A nanobody against the molybdopterin synthase sulfur carrier subunit

The nanobody covers a face of the bacterial molybdopterin synthase sulfur carrier subunit built largely from β-strands. Leucine, isoleucine and phenylalanine side chains form a hydrophobic patch there, bordered by acidic residues, glycine-containing loops and a helix bearing a lysine.

Target: MINQEITPGFITVEFLGIPKLKAGVPFCKAPAGSLSSIINNLKNRFPKLSQEFLPSPSGKSHVLYSLNGDYFLNDPDTILLDGQQLLIISADAGG

Starting nanobody: EVQLVESGGGLVQPGRSLTLSCAASGFTVSRVEMTWYRQAPGKQRELVAFIYRRITHYADSVKGRFTISRDNAKNSIYLQMNSLRPEDTALYYCAADLSYYDYDLPYEDYWGQGTQVTVSS

Backbone model:
């Protein structure tokens, strides 16, 4: 094959609670792919949000991840596909 | 006009149950994140539970004892509180994140006045 045009799909990221405050927008688009790759993309685009993705000293995340609002994601290698939605939700008290 | 009205609080003995209600008007509860918070005197506000779409989340201190639910026909959310303990004593209030309705608004929770739960032996 002389070339394969690989056009990455896009997912919609929706921010809720503290993540929304730190992102400054309610949602954005990101390239489809693994949860970890999407998080890395968001860290680069939203510097105020990047600390929320770090584990606490106890190892617990400050945020929860949900696919389409249907269930929580726990595996950073989970692949999100074109047209899906990733919710990023505060795990802590909001305000 | 957005309004949240909590009810169902009271004085109960440890081990008993209560159901809190939050009736909403001015928006549709099924379209936004709805949260129960509590605050005891002299303490910081604490998330108890939230419900959004098909997911729910609970603070560790209430998992297995409390259940959040939504009744779309009554435009209300509930908090079923079982096996109540003295440390559950607090003002409980519901909150809504209405930024779904207006993307130009910053993050802002709308709050009810709260309903008092007192668990005393």
């Amino acid at each position: 094959m002389i070339n394969q045009e690989i056009t990455p799909g896009f997912i919609t990221v929706e921010f809720l609670g503290i993540p929304k405050l730190k992102a400054g927008v309610p949602f954005c688009k990101a390239p489809a792919g693994s949860l970890s790759s999407i998080i890395n993309n968001l860290k680069n685009r939203f510097p105020k949000l990047s600390q929320e993705f770090l584990p606490s000293p106890s190892g617990k995340s400050h945020v929860l991840y949900s696919l389409n609002g249907d269930y929580f994601l726990n595996d950073p290698d989970t692949i999100l596909l074109d047209g899906q939605q990733l919710l990023i939700i505060s795990a802590d008290a909001g305000g | 006009e957005v309004q949240l009205v909590e009810s169902g609080g009271g004085l109960v003995q440890p081990g008993r149950s209560l159901t809190l209600s939050c009736a909403a008007s001015g928006f549709t509860v099924s379209r936004v994140e709805m949260t129960w918070y509590r605050q005891a005197p002299g303490k910081q506000r604490e998330l108890v539970a939230f419900i959004y779409r098909r997911i729910t989340h609970y603070a560790d201190s209430v998992k297995g004892r409390f259940t959040i639910s939504r009744d779309n026909a009554k435009n209300s959310i509930y908090l079923q509180m079982n096996s109540l303990r003295p440390e559950d004593t607090a003002l409980y209030y519901c909150a809504a994140d209405l930024s779904y309705y207006d993307y130009d608004l910053p993050y802002e929770d709308y709050w009810g006045q709260g309903t008092q739960v007192t668990v005393s032996s």

Structures and outcomes here rest on computation rather than measurement. Residues are numbered sequentially along each chain, without an antibody numbering scheme. Each round makes one mutation in the parent, the best nanobody so far, and compares the variant with it.

Round 1. Glu33→Asp shortens a CDR1 side chain that grazes the target's Leu16, Gly17 and Ile89. The variant is predicted to bind far less tightly than the parent, and it has no reliable pose. The shorter chain may hold its charge against nonpolar surface, with less freedom to reach water.

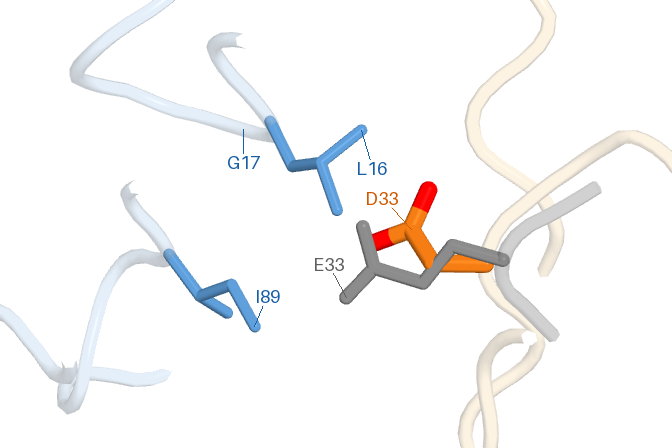
Glu33→Asp, with the old side chain in gray, the new one in orange and target Leu16, Gly17 and Ile89 in blue. In every panel, a dashed line is a polar contact in that particular model; a bond that most other predictions lack is treated as absent in the text.

Round 2. Arg53→Tyr replaces a CDR2 residue that forms a salt bridge with target Glu14, hydrogen-bonds to Gln85 and rests on Gly69. Predicted binding is far worse than the parent's. No convincing complex emerges, probably because a neutral ring cannot supply arginine's charge and multiple hydrogen-bond donors.

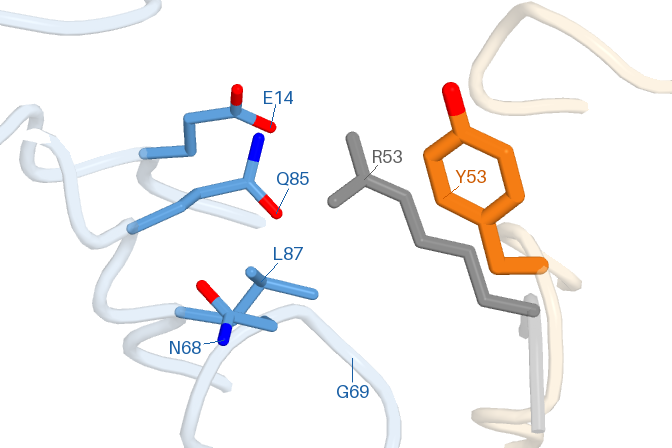
Arg53→Tyr with target Glu14, Gly69 and Gln85.

Round 3. Arg54→Asp reverses the charge of a CDR2 residue whose backbone hydrogen-bonds to that of target Gly69. In brief, the prediction is much worse. The variant cannot be placed with confidence, and repulsion from the target's nearby Asp70 may contribute.

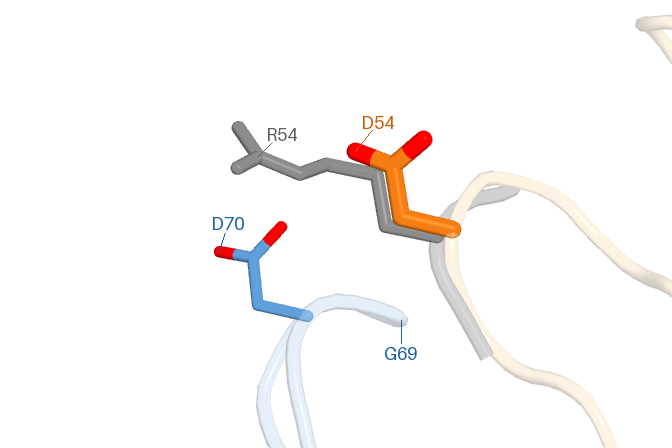
Arg54→Asp laid onto the parent's pose, with target Gly69 and Asp70.

Round 4. His57→Asp changes a CDR2 residue lying against target Leu64. This variant is one to drop, with far weaker binding expected. Its pose is uncertain, plausibly because a small carboxylate is a poor substitute for a ring beside leucine.

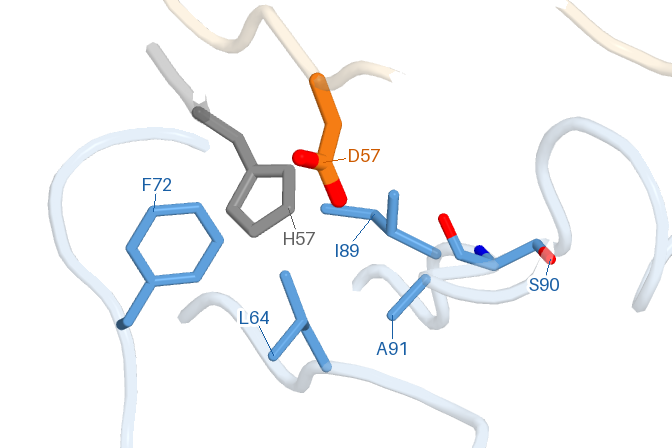
His57→Asp with target Leu64, Phe72 and Ile89.

Round 5. Ile55→Tyr enlarges a CDR2 side chain that sits along the target's Gly69, Asp70, Tyr71 and Phe72. Once tyrosine is in the sequence, predicted affinity is much lower. No dependable pose remains, which suggests that the ring is too bulky for this site.

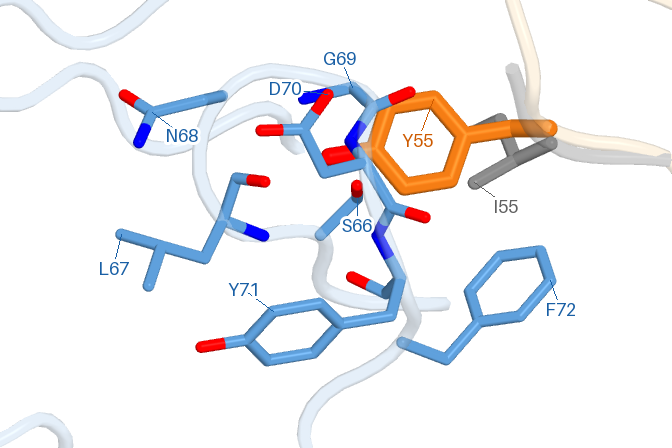
Ile55→Tyr laid onto the parent's pose, with target residues Ser66 through Phe72.

Round 6. Arg54→Leu puts an aliphatic side chain on the residue whose backbone pairs with target Gly69. Modelled engagement of the target is reduced relative to the parent, and the pose is unsettled. The penalty is milder than with aspartate, as would fit removing a useful charge instead of reversing it.

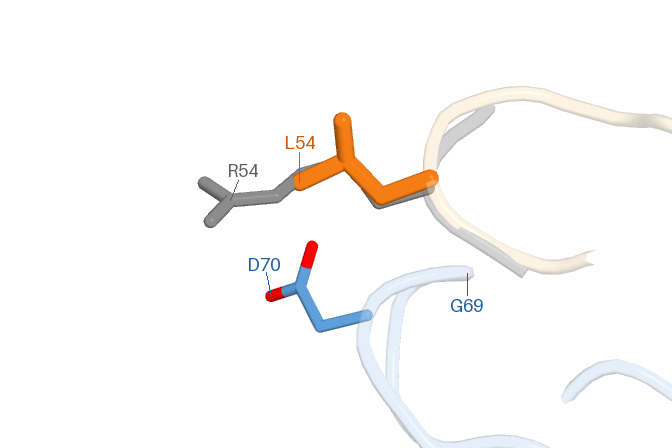
Arg54→Leu with target Gly69 and Asp70.

Round 7. Arg54→Tyr brings an aromatic ring to the same backbone contact with target Gly69. The variant is expected to bind far less tightly than the parent, still the starting nanobody. It has no well-defined pose, and the rigid ring may add a steric cost to the loss of charge.

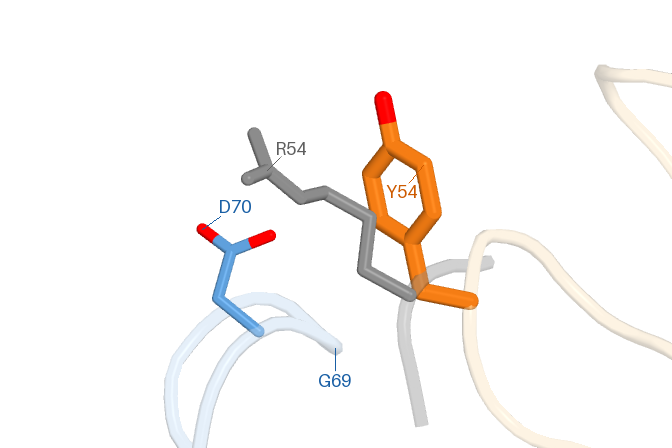
Arg54→Tyr with target Gly69 and Asp70.

Round 8. Ser99→Ile replaces a CDR3 residue that touches and hydrogen-bonds to target Lys20. Computed binding is better than the parent's, and the mutation is carried forward. Ile99 only brushes Lys20, and the nanobody's Tyr103 loses contact with target Phe27, so the contacts do not explain the gain.

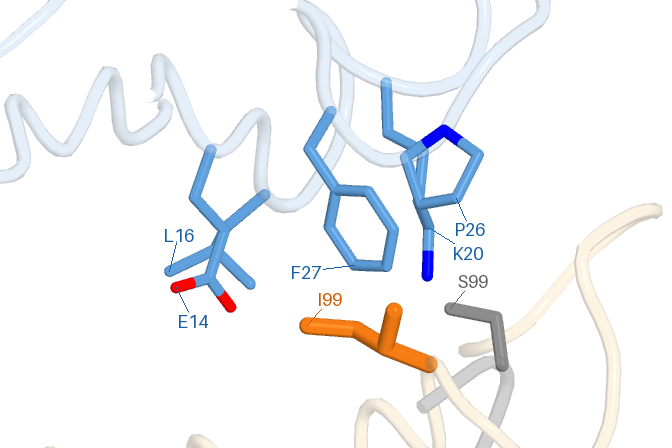
Ser99→Ile with target Lys20, Pro26 and Phe27.

Round 9. Phe50→Met exchanges a CDR2 ring that covers target Leu64, Phe72 and Ile89 for a flexible chain. The short verdict on predicted binding is far worse. Methionine keeps only Ile89, and the nanobody's Tyr37 parts from target Ala93. Spanning this patch seems to take the breadth of a ring as well as hydrophobicity.

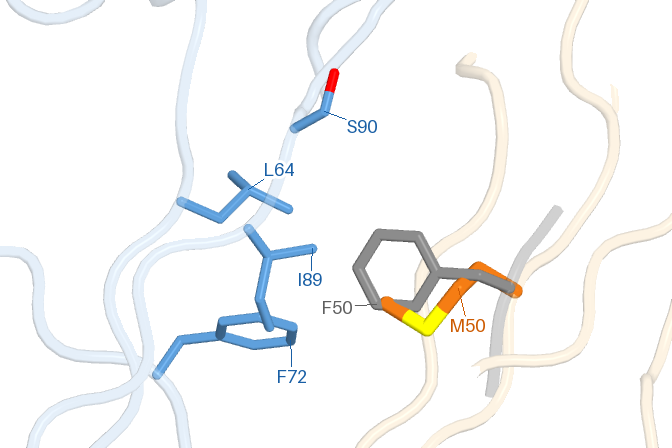
Phe50→Met with target Leu64, Phe72 and Ile89.

Round 10. Tyr52→Phe removes the hydroxyl from a CDR2 residue that hydrogen-bonds to target Glu14 and lies against Glu14, Leu16 and Leu87. The variant is set aside, since its computed binding is much weaker. The ring retains both leucines but loses Glu14. Elsewhere, nanobody Phe50 leaves target Phe72, and nanobody Asp97 loses its hydrogen bond to the backbone of target Gly17. The hydroxyl probably helps to seat the wider interface.

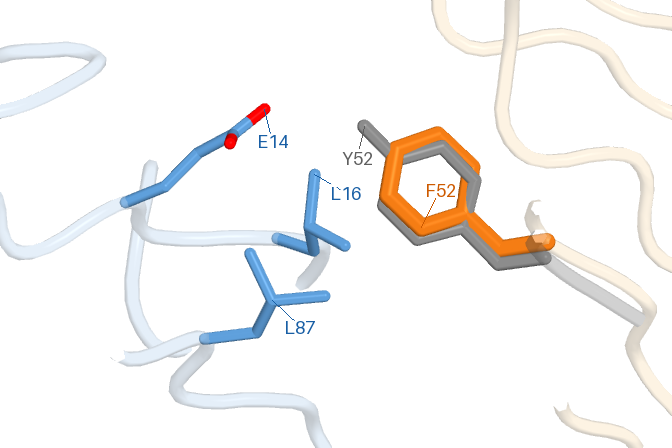
Tyr52→Phe with target Glu14, Leu16 and Leu87.

Round 11. Thr56→Asp adds a charge at a CDR2 position in marginal contact with target Phe72. With aspartate in place, predicted affinity is higher, and the variant becomes the parent. Asp56 is just as peripheral, but the backbone of nanobody Ile99 gains a hydrogen bond to target Lys20. The benefit may be indirect, as no local contact accounts for it.

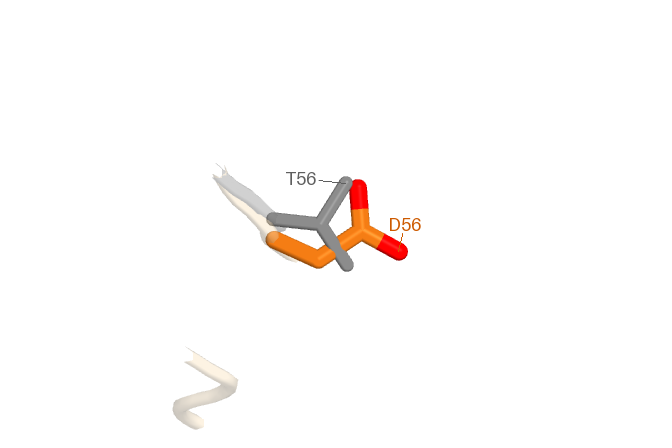
Thr56→Asp, with no target residue close enough to be drawn.

Round 12. Ile99→Ser restores the starting residue where isoleucine now lies against target Lys20 and Leu21 and bonds to Lys20 through its backbone. Predicted engagement is greatly reduced relative to the parent. Serine makes a hydrogen bond to Lys20 but gives up the packing, and the nanobody's Phe50 and Asp97 lose their contacts with target Phe72 and Gly17, respectively. Together with round 8, this suggests that nonpolar bulk beside the helix is worth more than a hydroxyl.

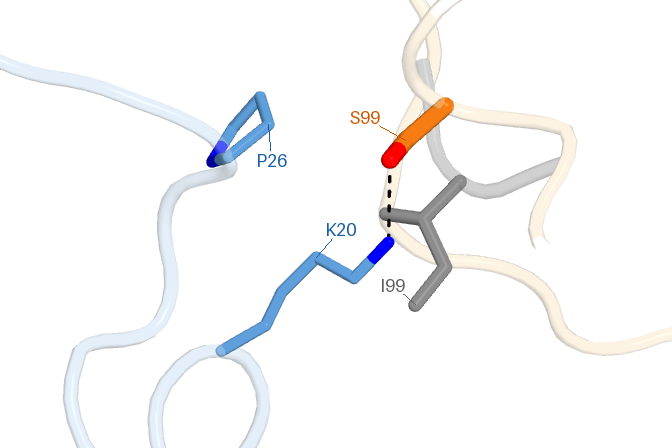
Ile99→Ser with the parent laid onto the variant's pose, showing target Lys20 and Pro26.

Round 13. Glu33→Leu removes the charge from the side chain that skims target Leu16, Gly17 and Ile89. The variant is predicted to bind more tightly than the parent and takes its place. Leu33 settles against Leu16 and Ile89, so the gain likely comes from offering hydrocarbon, in place of a carboxylate, to a nonpolar surface.

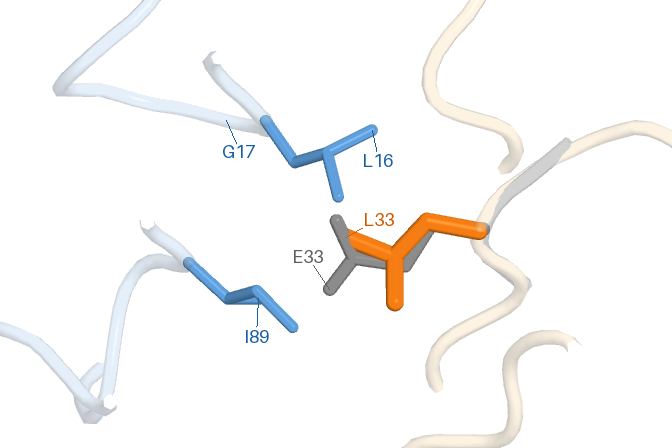
Glu33→Leu with target Leu16, Gly17 and Ile89.

Round 14. Arg54→Leu recurs in a parent whose arginine touches target Asp70 and forms a salt bridge with it, besides the backbone bond to Gly69. Modelled binding is worse than the parent's. Leucine preserves the backbone bond and still touches Asp70, but the salt bridge is gone, as is the packing of nanobody Tyr52 against target Glu14 and of nanobody Ile55 against Asp70. Every replacement tried here removes the positive charge, the likeliest common cause of their losses.

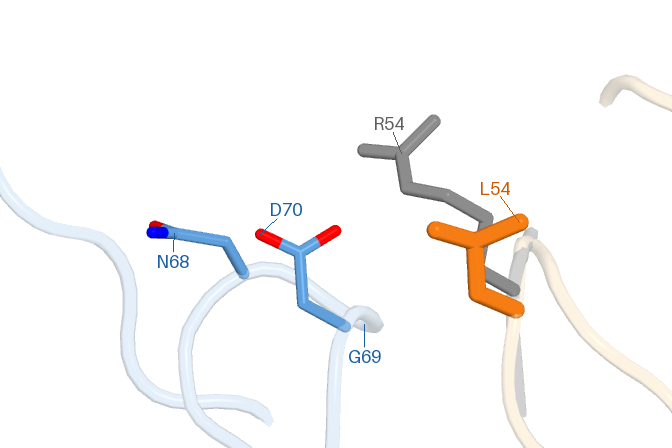
Arg54→Leu with target Asn68, Gly69 and Asp70.

Round 15. Asp97→Ile replaces a CDR3 carboxylate that pairs with target Lys20 and hydrogen-bonds to the backbone of Gly17. In a word, the prediction is worse. Isoleucine makes neither bond and scarcely reaches Gly17. The nanobody's Leu98 now meets that glycine, while its Tyr37 and Leu47 engage target Ala91, Leu47 leaving Ala93. These new contacts apparently fail to repay the two polar ones lost.

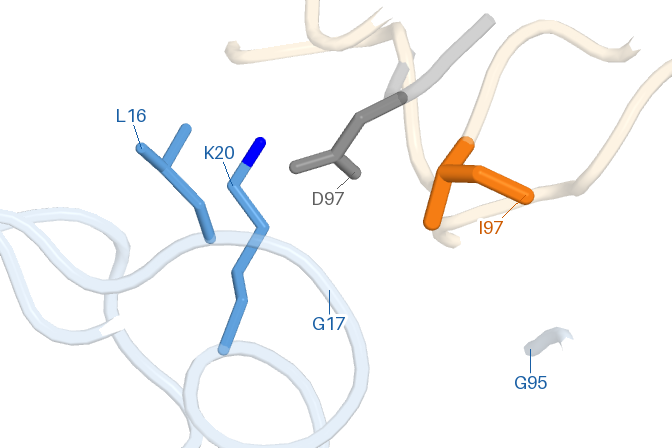
Asp97→Ile with target Leu16, Gly17 and Lys20.

Round 16. Ile55→Leu moves the branch point of the side chain lying along target Gly69 through Phe72. No real gain or loss in binding is predicted, and the parent keeps isoleucine. Leucine trades contact with target Asp70 for Ser66 and holds the other three. The site seems to accept either aliphatic shape at this size, though it does not accommodate tyrosine.

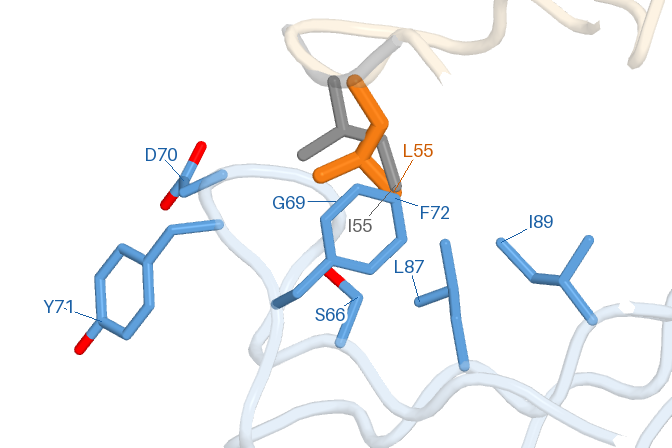
Ile55→Leu with target Ser66, Gly69, Asp70, Tyr71 and Phe72.

Round 17. His57→Ile puts a branched hydrocarbon where the imidazole meets target Leu64. Once the mutation is in, expected affinity is far lower, and no trustworthy pose is found. Since both an acidic and a nonpolar replacement fare badly, histidine's flat shape or polar nitrogens may matter, although its contact with Leu64 does not by itself explain such sensitivity.

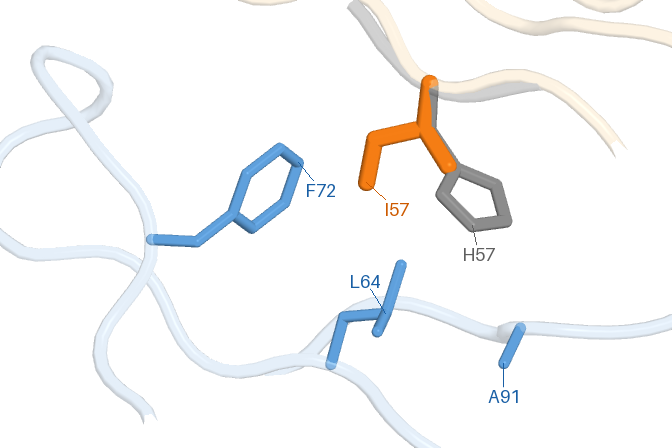
His57→Ile laid onto the parent's pose, with target Leu64, Phe72 and Ala91.

Round 18. Leu33→Asp places an acid where leucine rests against target Leu16 and Ile89. Computed engagement is sharply reduced relative to the parent. Aspartate retains only a glancing contact with Leu16, and nanobody Ile99 loses its backbone bond to target Lys20. As in round 1, a short charged group appears ill suited to this nonpolar patch.

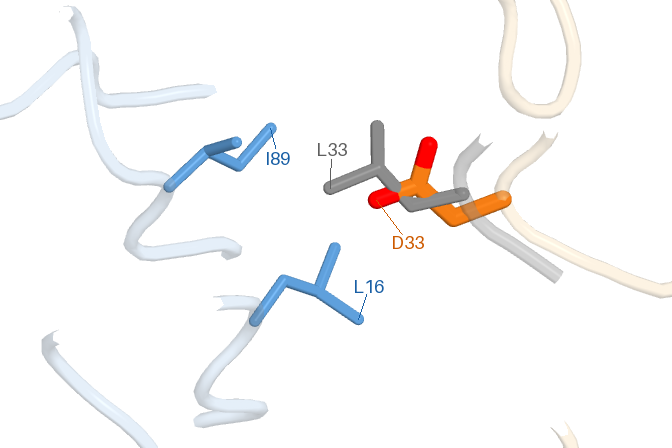
Leu33→Asp with target Leu16 and Ile89.

The best design in the series is the round 13 variant, which carries Glu33→Leu, Thr56→Asp and Ser99→Ile. It is predicted to bind far better than the starting nanobody, and its interface is modelled with confidence.

Final nanobody: EVQLVESGGGLVQPGRSLTLSCAASGFTVSRVLMTWYRQAPGKQRELVAFIYRRIDHYADSVKGRFTISRDNAKNSIYLQMNSLRPEDTALYYCAADLIYYDYDLPYEDYWGQGTQVTVSS

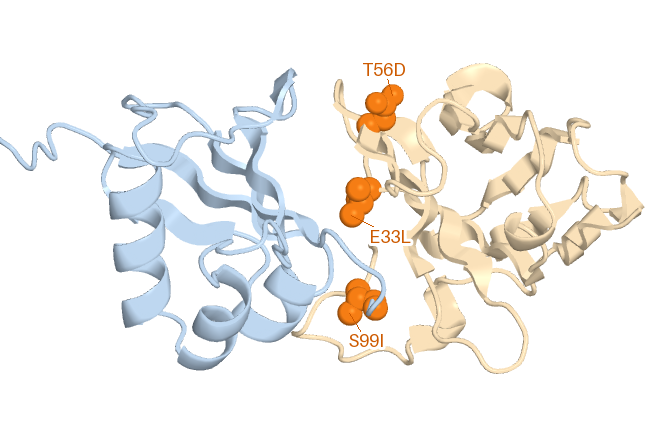
The final complex, with the target in pale blue, the nanobody in pale orange and the side chains that differ from the start as orange spheres.

Against this target, the predictions favor close hydrophobic coverage of the strands. Nanobody position 33 does best with leucine against target Leu16 and Ile89, position 50 with a phenyl ring across Leu64, Phe72 and Ile89, and position 55 with isoleucine or leucine along Gly69 to Phe72. Histidine is preferred at 57 beside target Leu64, and isoleucine at 99 beside the helix at Lys20 and Leu21.

Around that core, they favor matched polar partners: a tyrosine hydroxyl at 52 and arginine at 53 for target Glu14, arginine at 54 for target Asp70, and aspartate at 97 for target Lys20 and the Gly17 backbone. Aspartate is also favored at 56, for no evident local reason. The changes to avoid, on these predictions, are acids at 33 or 57, a bulky ring at 55, methionine for the ring at 50, isoleucine for the ring at 57, serine at 99, and the removal of a charge or hydroxyl that pairs with the target's Glu14, Asp70 or Lys20 from positions 52, 53, 54 or 97.